A binder for this site on a CopY family transcriptional regulator has to cover a surface where oily and charged groups lie side by side. A tyrosine, a methionine and a tryptophan offer nonpolar surface to bury, but among them sit arginines, a lysine, acidic side chains and exposed backbone, all of which need either water or a polar partner. Every statement about binding here, like every structure, rests on computation rather than experiment.

The target sequence is: MRTGGGSSGLGDLESAVMQILWASPTPLSVREVHASLTERELAYTTVMTVLDRLAKKGLADRQREGRAWRYTARASREELTAQVLRTTLGGLAPADRTAALLHFLGESSPGERDELRAALDALERDSD

The starting design, a minibinder of 63 residues, is: ESFDDALIKAAGMSEEEGIKYLVDWLKENEPEDFEKEGVDEDEIISDLASYFRDNLPELRALL

In silico complex, binder last:
Amino acid sequence: MRTGGGSSGLGDLESAVMQILWASPTPLSVREVHASLTERELAYTTVMTVLDRLAKKGLADRQREGRAWRYTARASREELTAQVLRTTLGGLAPADRTAALLHFLGESSPGERDELRAALDALERDSD
Amino acid sequence: ESFDDALIKAAGMSEEEGIKYLVDWLKENEPEDFEKEGVDEDEIISDLASYFRDNLPELRALL
């Protein structure tokens, strides 16, 4: 059974749980997350363990509400995507990272490159 | 009694006793998790034990 190695670097179940947390405007208990995964027919302890692992990875925060833990997403979808990109690139030597980025950008359209340039310019102005 | 209440109660026991208490709680309150076709009970118990151990200091602070 293939459970890890999705494009995001998270297992399939971990990704599904993060999607539930991202969609929720309020912190969720283990019971509430378990109820949202009804199609998967998962054991309660499986959901509990996944949430604990996500919290240990820093992808979810947990907080005490009365006698229960409740979970929120700490990482946005964009932050998680950036983390996966950093991990992928970090597995390469620095010269190989540069080459991979140049290859990726060489396939981008002029419009996409203009958008990236504008985004970089905006980041530099905010840093000032 | 919720599972969170059971966790706090189990934290007042020895680690071994607490895990046994929680397994018994799950069998009483979530029997479907043990009755599904292809269920590996040892895996459920192992996951529960690991979770309990990892969280035991925080749970004991609530006693």

In the starting complex, the binder's first helix sets F3 against target Y44 and M48, D4 against target A68, and D5 and I8 against target R67, with D5 forming a salt bridge. Binder L26, I44 and L48 gather around target T45, while binder D33 and K36 hydrogen bond to the backbone of target Y44 and E41, respectively. Along the binder's fourth helix, Y51 lies over target M48 and D52, D54 pairs with target K56, N55 and E58 engage target R62, and L62 meets target R64. This design is the first running best, and all mutations are made in the binder.

The first mutant, D33->I, is predicted to be harmful. In the binder's third helix, D33 rests against target A43 and hydrogen bonds to the backbone of target Y44. Isoleucine has no side-chain atom that can make this bond, so it may leave a backbone group shielded from water and without a partner. The mutant cannot be placed on the target with confidence, which means its own contacts are unknown. The starting design remains the running best.

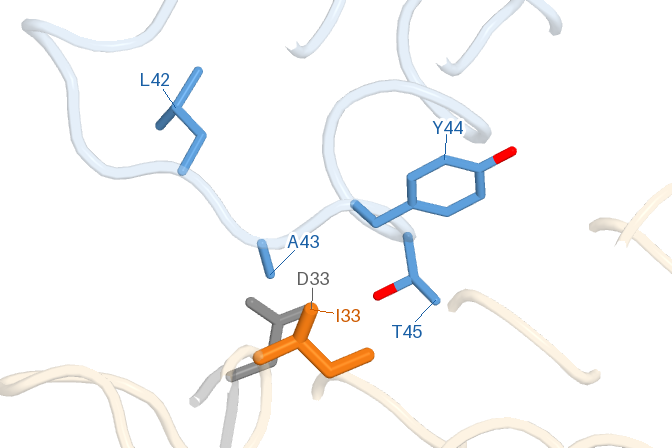
Binder mutation D33->I is shown beside target L42, A43, Y44 and T45, with the old side chain in gray, the new one in orange and the target's residues in blue. These views use one predicted model apiece and draw its polar contacts as dashes; only those that persist from model to model count as bonds in the text.

With D33->L, computed binding goes down sharply. Leucine branches farther from the backbone than isoleucine and generally suits a helix better, yet it too yields no reliable model of the complex. That points away from helix preference and toward what both side chains lack, a polar group for the backbone of target Y44. Aspartate stays.

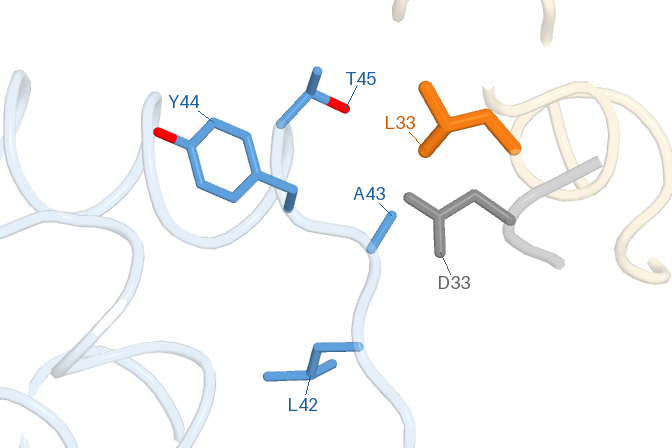
Binder mutation D33->L is shown with target L42, A43, Y44 and T45.

Y51->F, in the fourth helix, brings a predicted gain. The phenylalanine keeps the tyrosine's contacts with target M48 and D52 and also reaches target W69. Its neighbours adjust as well: binder L48 moves from target T45 to M48, and binder N55 and L59 come into contact with target W69. The only chemical difference is the missing hydroxyl, so a plausible reading is that a plain ring settles more easily between the methionine and the tryptophan, letting the helix fit more closely. This mutant becomes the running best.

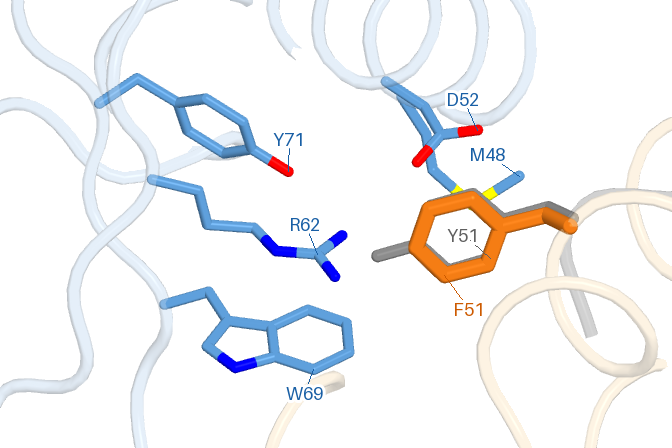
Binder mutation Y51->F is shown among target M48, D52, R62, W69 and Y71.

D4->A produces a large predicted loss. The aspartate, near the start of the binder's first helix, lies against target A68, and with alanine in its place no dependable arrangement of the two chains emerges. Alanine usually favors a helix, so the loss more likely reflects the missing carboxylate, which provides both reach and a negative charge near the arginine-rich stretch around target R67. The mutation is dropped.

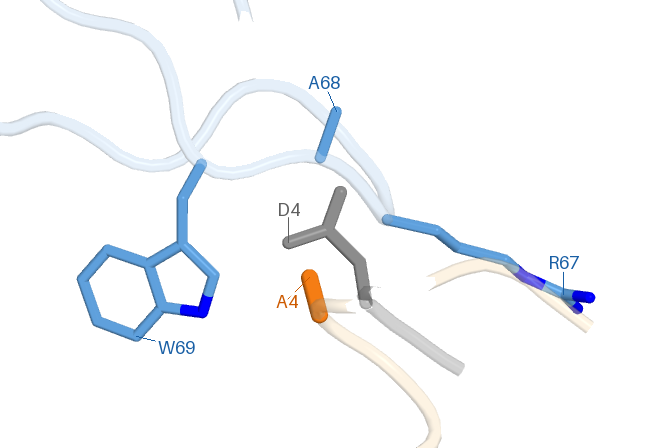
Binder mutation D4->A is shown next to target R67, A68 and W69.

The mutant D33->F is predicted to be very harmful. An aromatic ring could in principle cover more of target A43 than aspartate does, but it cannot replace the hydrogen bond to the backbone of target Y44, and the binder's position becomes uncertain. Nonpolar side chains of quite different shapes now give a loss here, which suggests that the polar bond matters more than extra buried surface. The running best keeps D33.

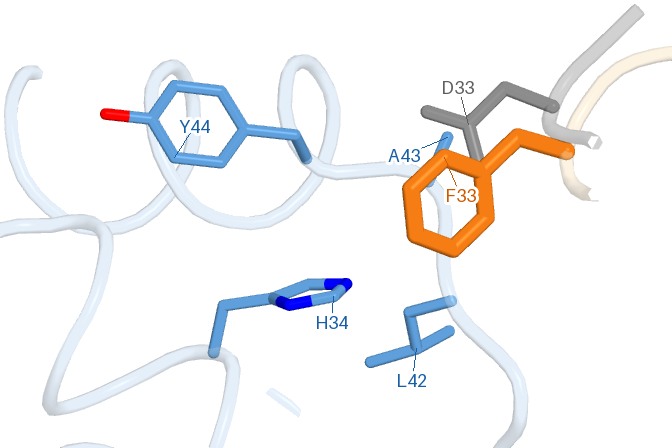
Binder mutation D33->F is shown with target H34, L42, A43 and Y44.

Computed binding goes up with S50->K + N55->H, both in the fourth helix. In the running best, binder N55 hydrogen bonds to target D52 and R62 and touches target W69, and histidine keeps all of these contacts. Binder S50 has no lasting contact, while the lysine that replaces it lies near target K56, a like charge that would ordinarily be unfavorable. The contacts therefore do not explain the gain. Histidine may fit its polar partners better, or lysine may stabilize the helix, but neither mutation is tested alone and neither can take the credit. Both are carried forward alongside F51.

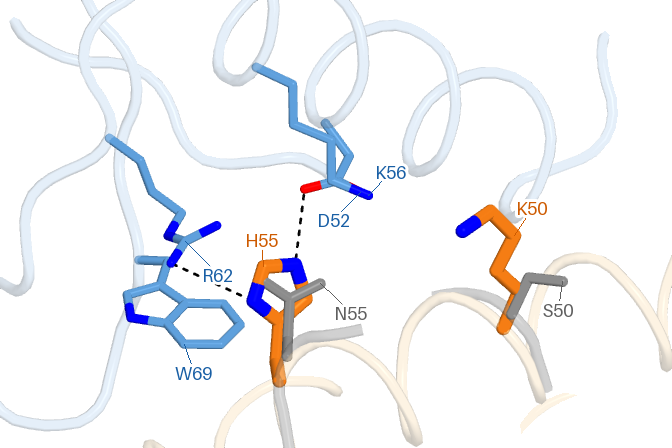
Binder mutations S50->K + N55->H are shown with target D52, K56, R62 and W69.

E30->L gives a predicted loss. In the running best, this loop glutamate leans on target Y44, and leucine does the same. The differences appear elsewhere, as binder L26 loses touch with target T45 and binder L48 with target M48. A branched, nonpolar side chain may meet the tyrosine in a way that nudges the neighbouring helices out of place, so a greasier contact need not make a better interface. Glutamate is retained.

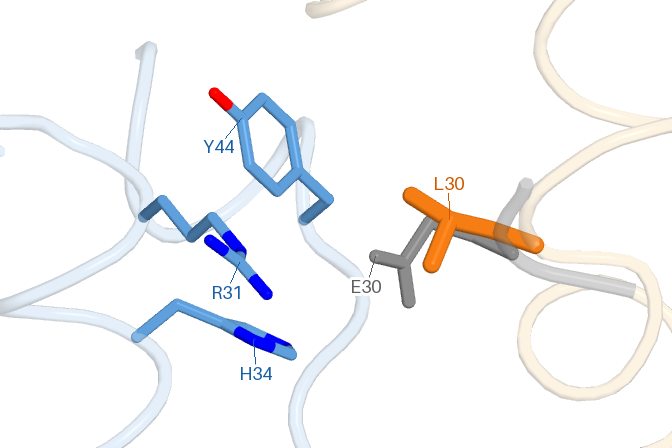
Binder mutation E30->L is shown near target R31, H34 and Y44.

D24->N is predicted to be harmless, leaving computed binding about where it was. Neither aspartate nor asparagine at this position in the second helix makes a persistent contact with the target, so removing the charge appears to matter little. The running best is unchanged.

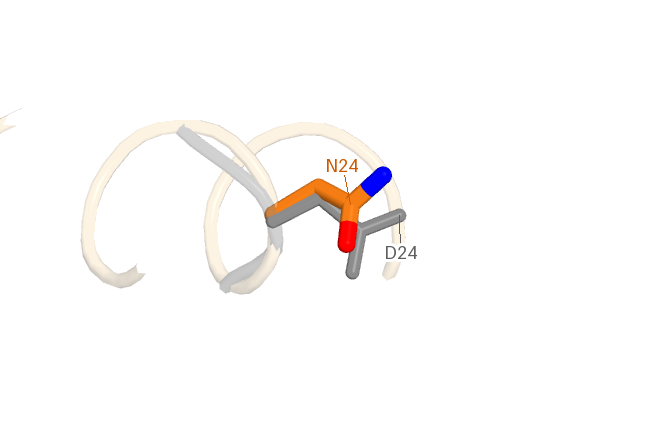
Binder mutation D24->N is shown, with no target residue close enough to be drawn.

For L26->F, the predicted loss is large. The leucine, in the second helix, lies against target Y44 and T45 in the running best. Phenylalanine touches the same residues, but binder E30 loses its contact with target Y44. That change seems small for so large an effect. One possibility is that the rigid, bulkier ring crowds a space that leucine fills well, either at the interface or within the binder's own fold. Leucine stays.

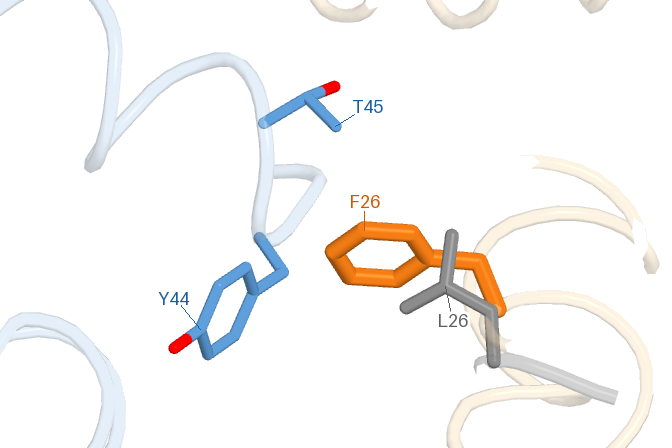
Binder mutation L26->F is shown against target Y44 and T45.

The double mutant D47->W + F51->S sends computed binding far down. Before the change, binder D47 only grazes target T45, M48 and T49, while F51, a turn along the fourth helix, sits against target M48, D52 and W69. Afterward the complex is too uncertain for contacts to be read. Serine gives up the ring that covers this patch, and tryptophan may be too large for the gap at position 47. Either or both could be responsible, and neither is kept.

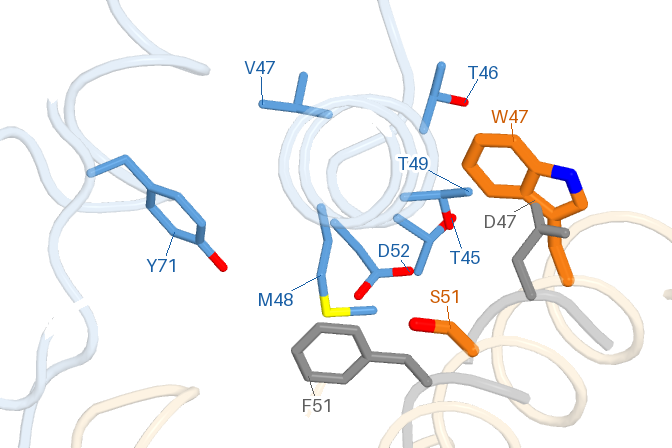
Binder mutations D47->W + F51->S are shown with target residues including T45, M48, T49, D52 and Y71.

D33->F, now made in the design that carries K50 and H55, is again predicted to be very harmful. The aspartate's contact with target A43 and its bond to the backbone of target Y44 give way, as before, to a complex that cannot be modelled reliably. The changes in the fourth helix apparently do not make up for losing this polar anchor, and D33 remains.

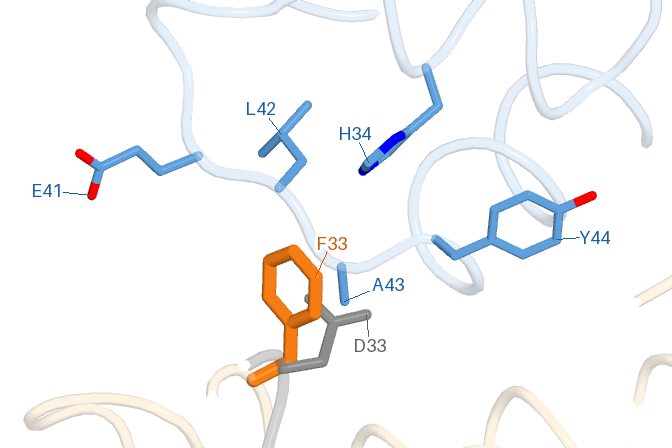
Binder mutation D33->F is shown with target H34, E41, L42, A43 and Y44.

L7->Q, in the first helix, is predicted to be helpful. Neither leucine nor glutamine holds a steady contact with the target, but the interface shifts around them. Binder D4 and I8 now touch target W69, binder F51 and H55 cease to, and binder W25 comes against target Y44. Part of the job of covering the target's tryptophan thus passes from the fourth helix to the first. The effect is presumably indirect, perhaps through a small change in how the first helix sits in the binder. Q7 joins the running best.

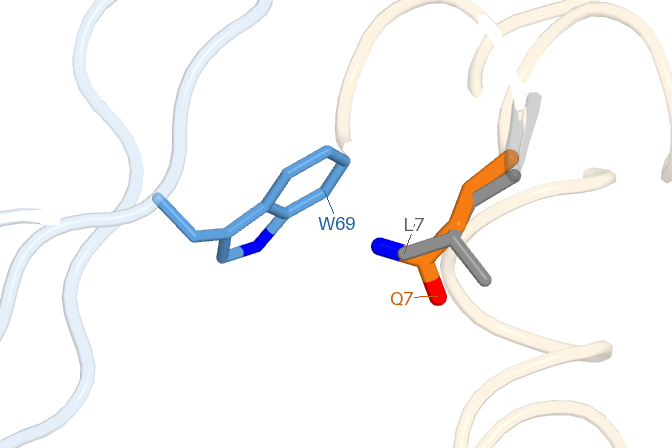
Binder mutation L7->Q is shown with target W69.

Repeating D24->N on this new background leaves computed binding essentially level. The position still has no stable partner on the target with either side chain, in keeping with its earlier indifference to charge. The mutation is not adopted.

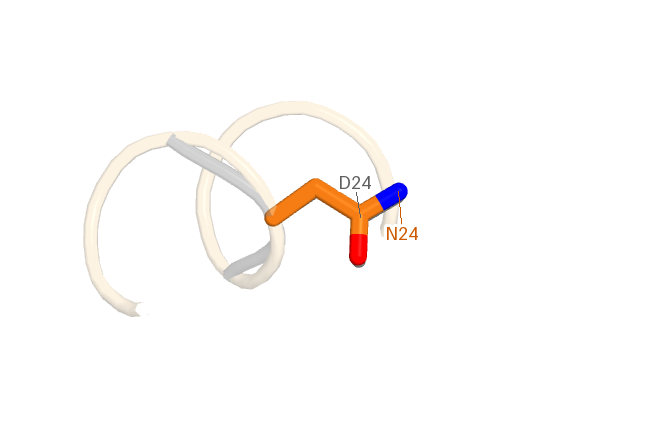
Binder mutation D24->N is shown without target residues, as none is near enough to draw.

With V39->P, computed binding goes down. This loop position does not engage the target as either valine or proline, but nearby binder K36 loses its hydrogen bond to the backbone of target E41. Proline restricts the backbone and removes an amide hydrogen, so it probably reshapes the loop that presents the lysine. The running best keeps valine.

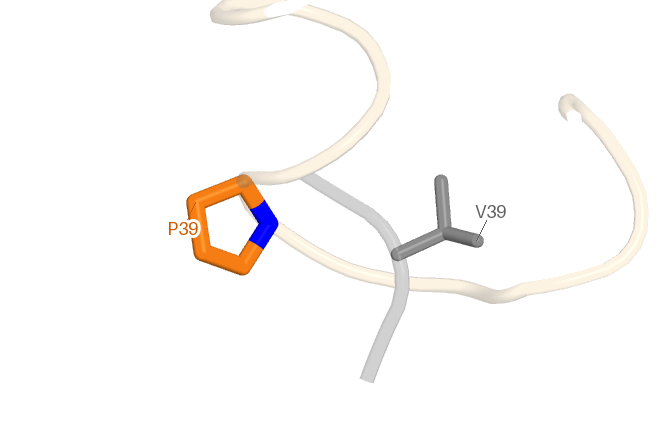
Binder mutation V39->P is shown with the old binder laid onto the new pose and no target residue close enough to be drawn.

G38->N is predicted to be harmless, with no real gain either. Neither glycine nor asparagine at this loop position forms a lasting contact with the target. Asparagine can adopt some of the backbone shapes usual for glycine, which may be why the loop accepts it. The running best stays as it is.

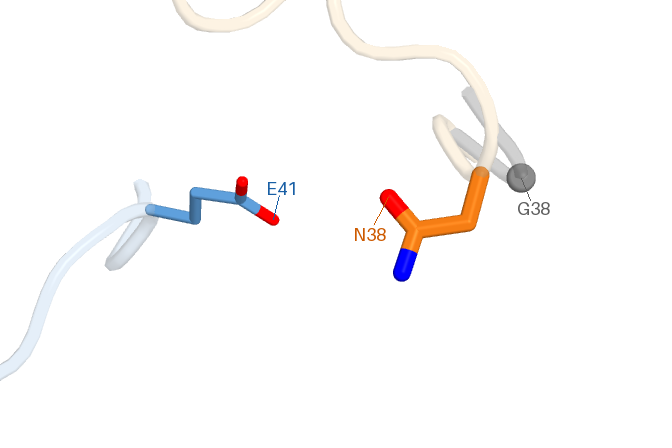
Binder mutation G38->N is shown near target E41.

I8->D results in a predicted loss. The isoleucine, in the first helix, lies against target R67 and W69. Aspartate exchanges those contacts for salt bridges to target R64 and R67, and binder E58 loses a hydrogen bond to target W69. Pairing an acid with arginines looks attractive, but exposed salt bridges compete with water and often yield little. Here they seem not to repay the loss of nonpolar cover and hydrogen bonding at the tryptophan. Isoleucine is kept.

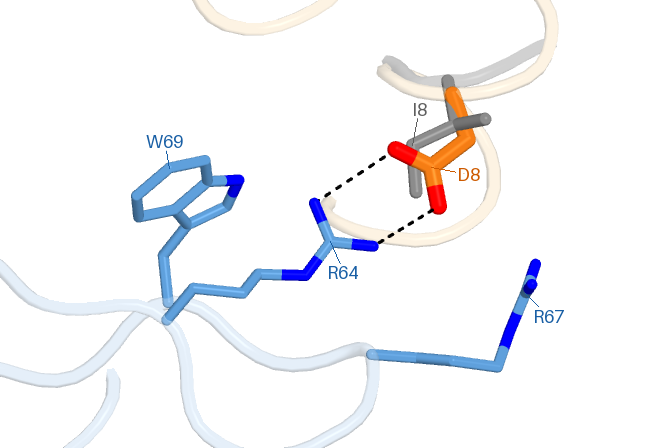
Binder mutation I8->D is shown with target R64, R67 and W69.

E32->Q + G38->N makes no appreciable difference to computed binding. Position 32, in the third helix, and position 38, in the loop, lack steady contacts with the target both before and after. Binder W25 does lose its contact with target Y44, which suggests that this contact contributes little. Neither mutation is carried forward.

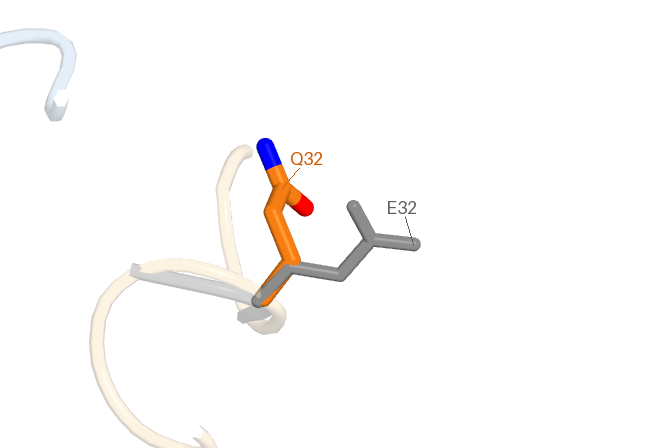
Binder mutation E32->Q is shown, with no target residue within drawing range.

The best design overall carries L7->Q + S50->K + Y51->F + N55->H. Its predicted gain over the starting design is large, and its interface is modelled with confidence.

Its sequence is: ESFDDAQIKAAGMSEEEGIKYLVDWLKENEPEDFEKEGVDEDEIISDLAKFFRDHLPELRALL

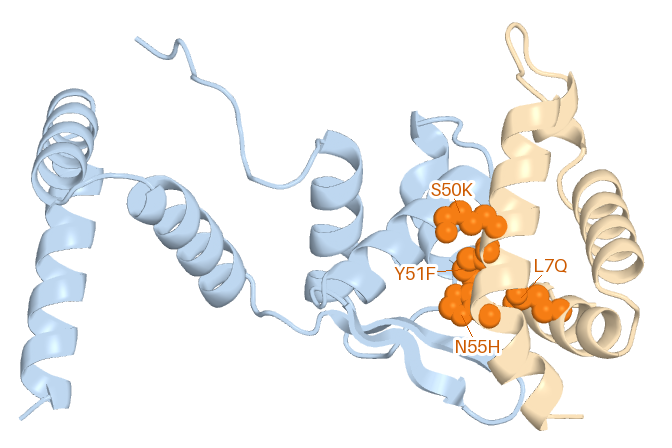
The whole final complex is shown with the target in pale blue, the binder in pale orange and the side chains that differ from the start as orange spheres.

The predictions favor a binder that gives the target's exposed backbone polar partners. Aspartate is preferred at binder position 33, where it bonds to the backbone of target Y44, and at position 4, where in the final design it bonds to the backbone of target W69. Between these anchors, the models favor nonpolar side chains of the right size: phenylalanine over tyrosine at 51 against target M48, leucine over phenylalanine at 26 against target Y44 and T45, and isoleucine over aspartate at 8 against target R67 and W69. Binder F3, I44, L48, L59 and L62 complete the nonpolar cover, and binder D5, D54 and E58 pair with target R67, K56 and R62, respectively, though none of these is tested by mutation. Glutamine is favored at binder position 7, apparently for an indirect reason, while K50 and H55 are supported only as a pair, with the histidine bonding to target D52 and R62.

The predictions argue against nonpolar replacements for binder D33 or E30, trimming D4 to alanine, adding a ring at 26, combining tryptophan at 47 with serine at 51, and placing proline at 39. Binder positions 24, 32 and 38 accept mild polar substitutions without benefit. Although the target's arginines invite extra negative charge, at binder position 8 the models prefer a hydrophobic side chain that keeps target W69 covered.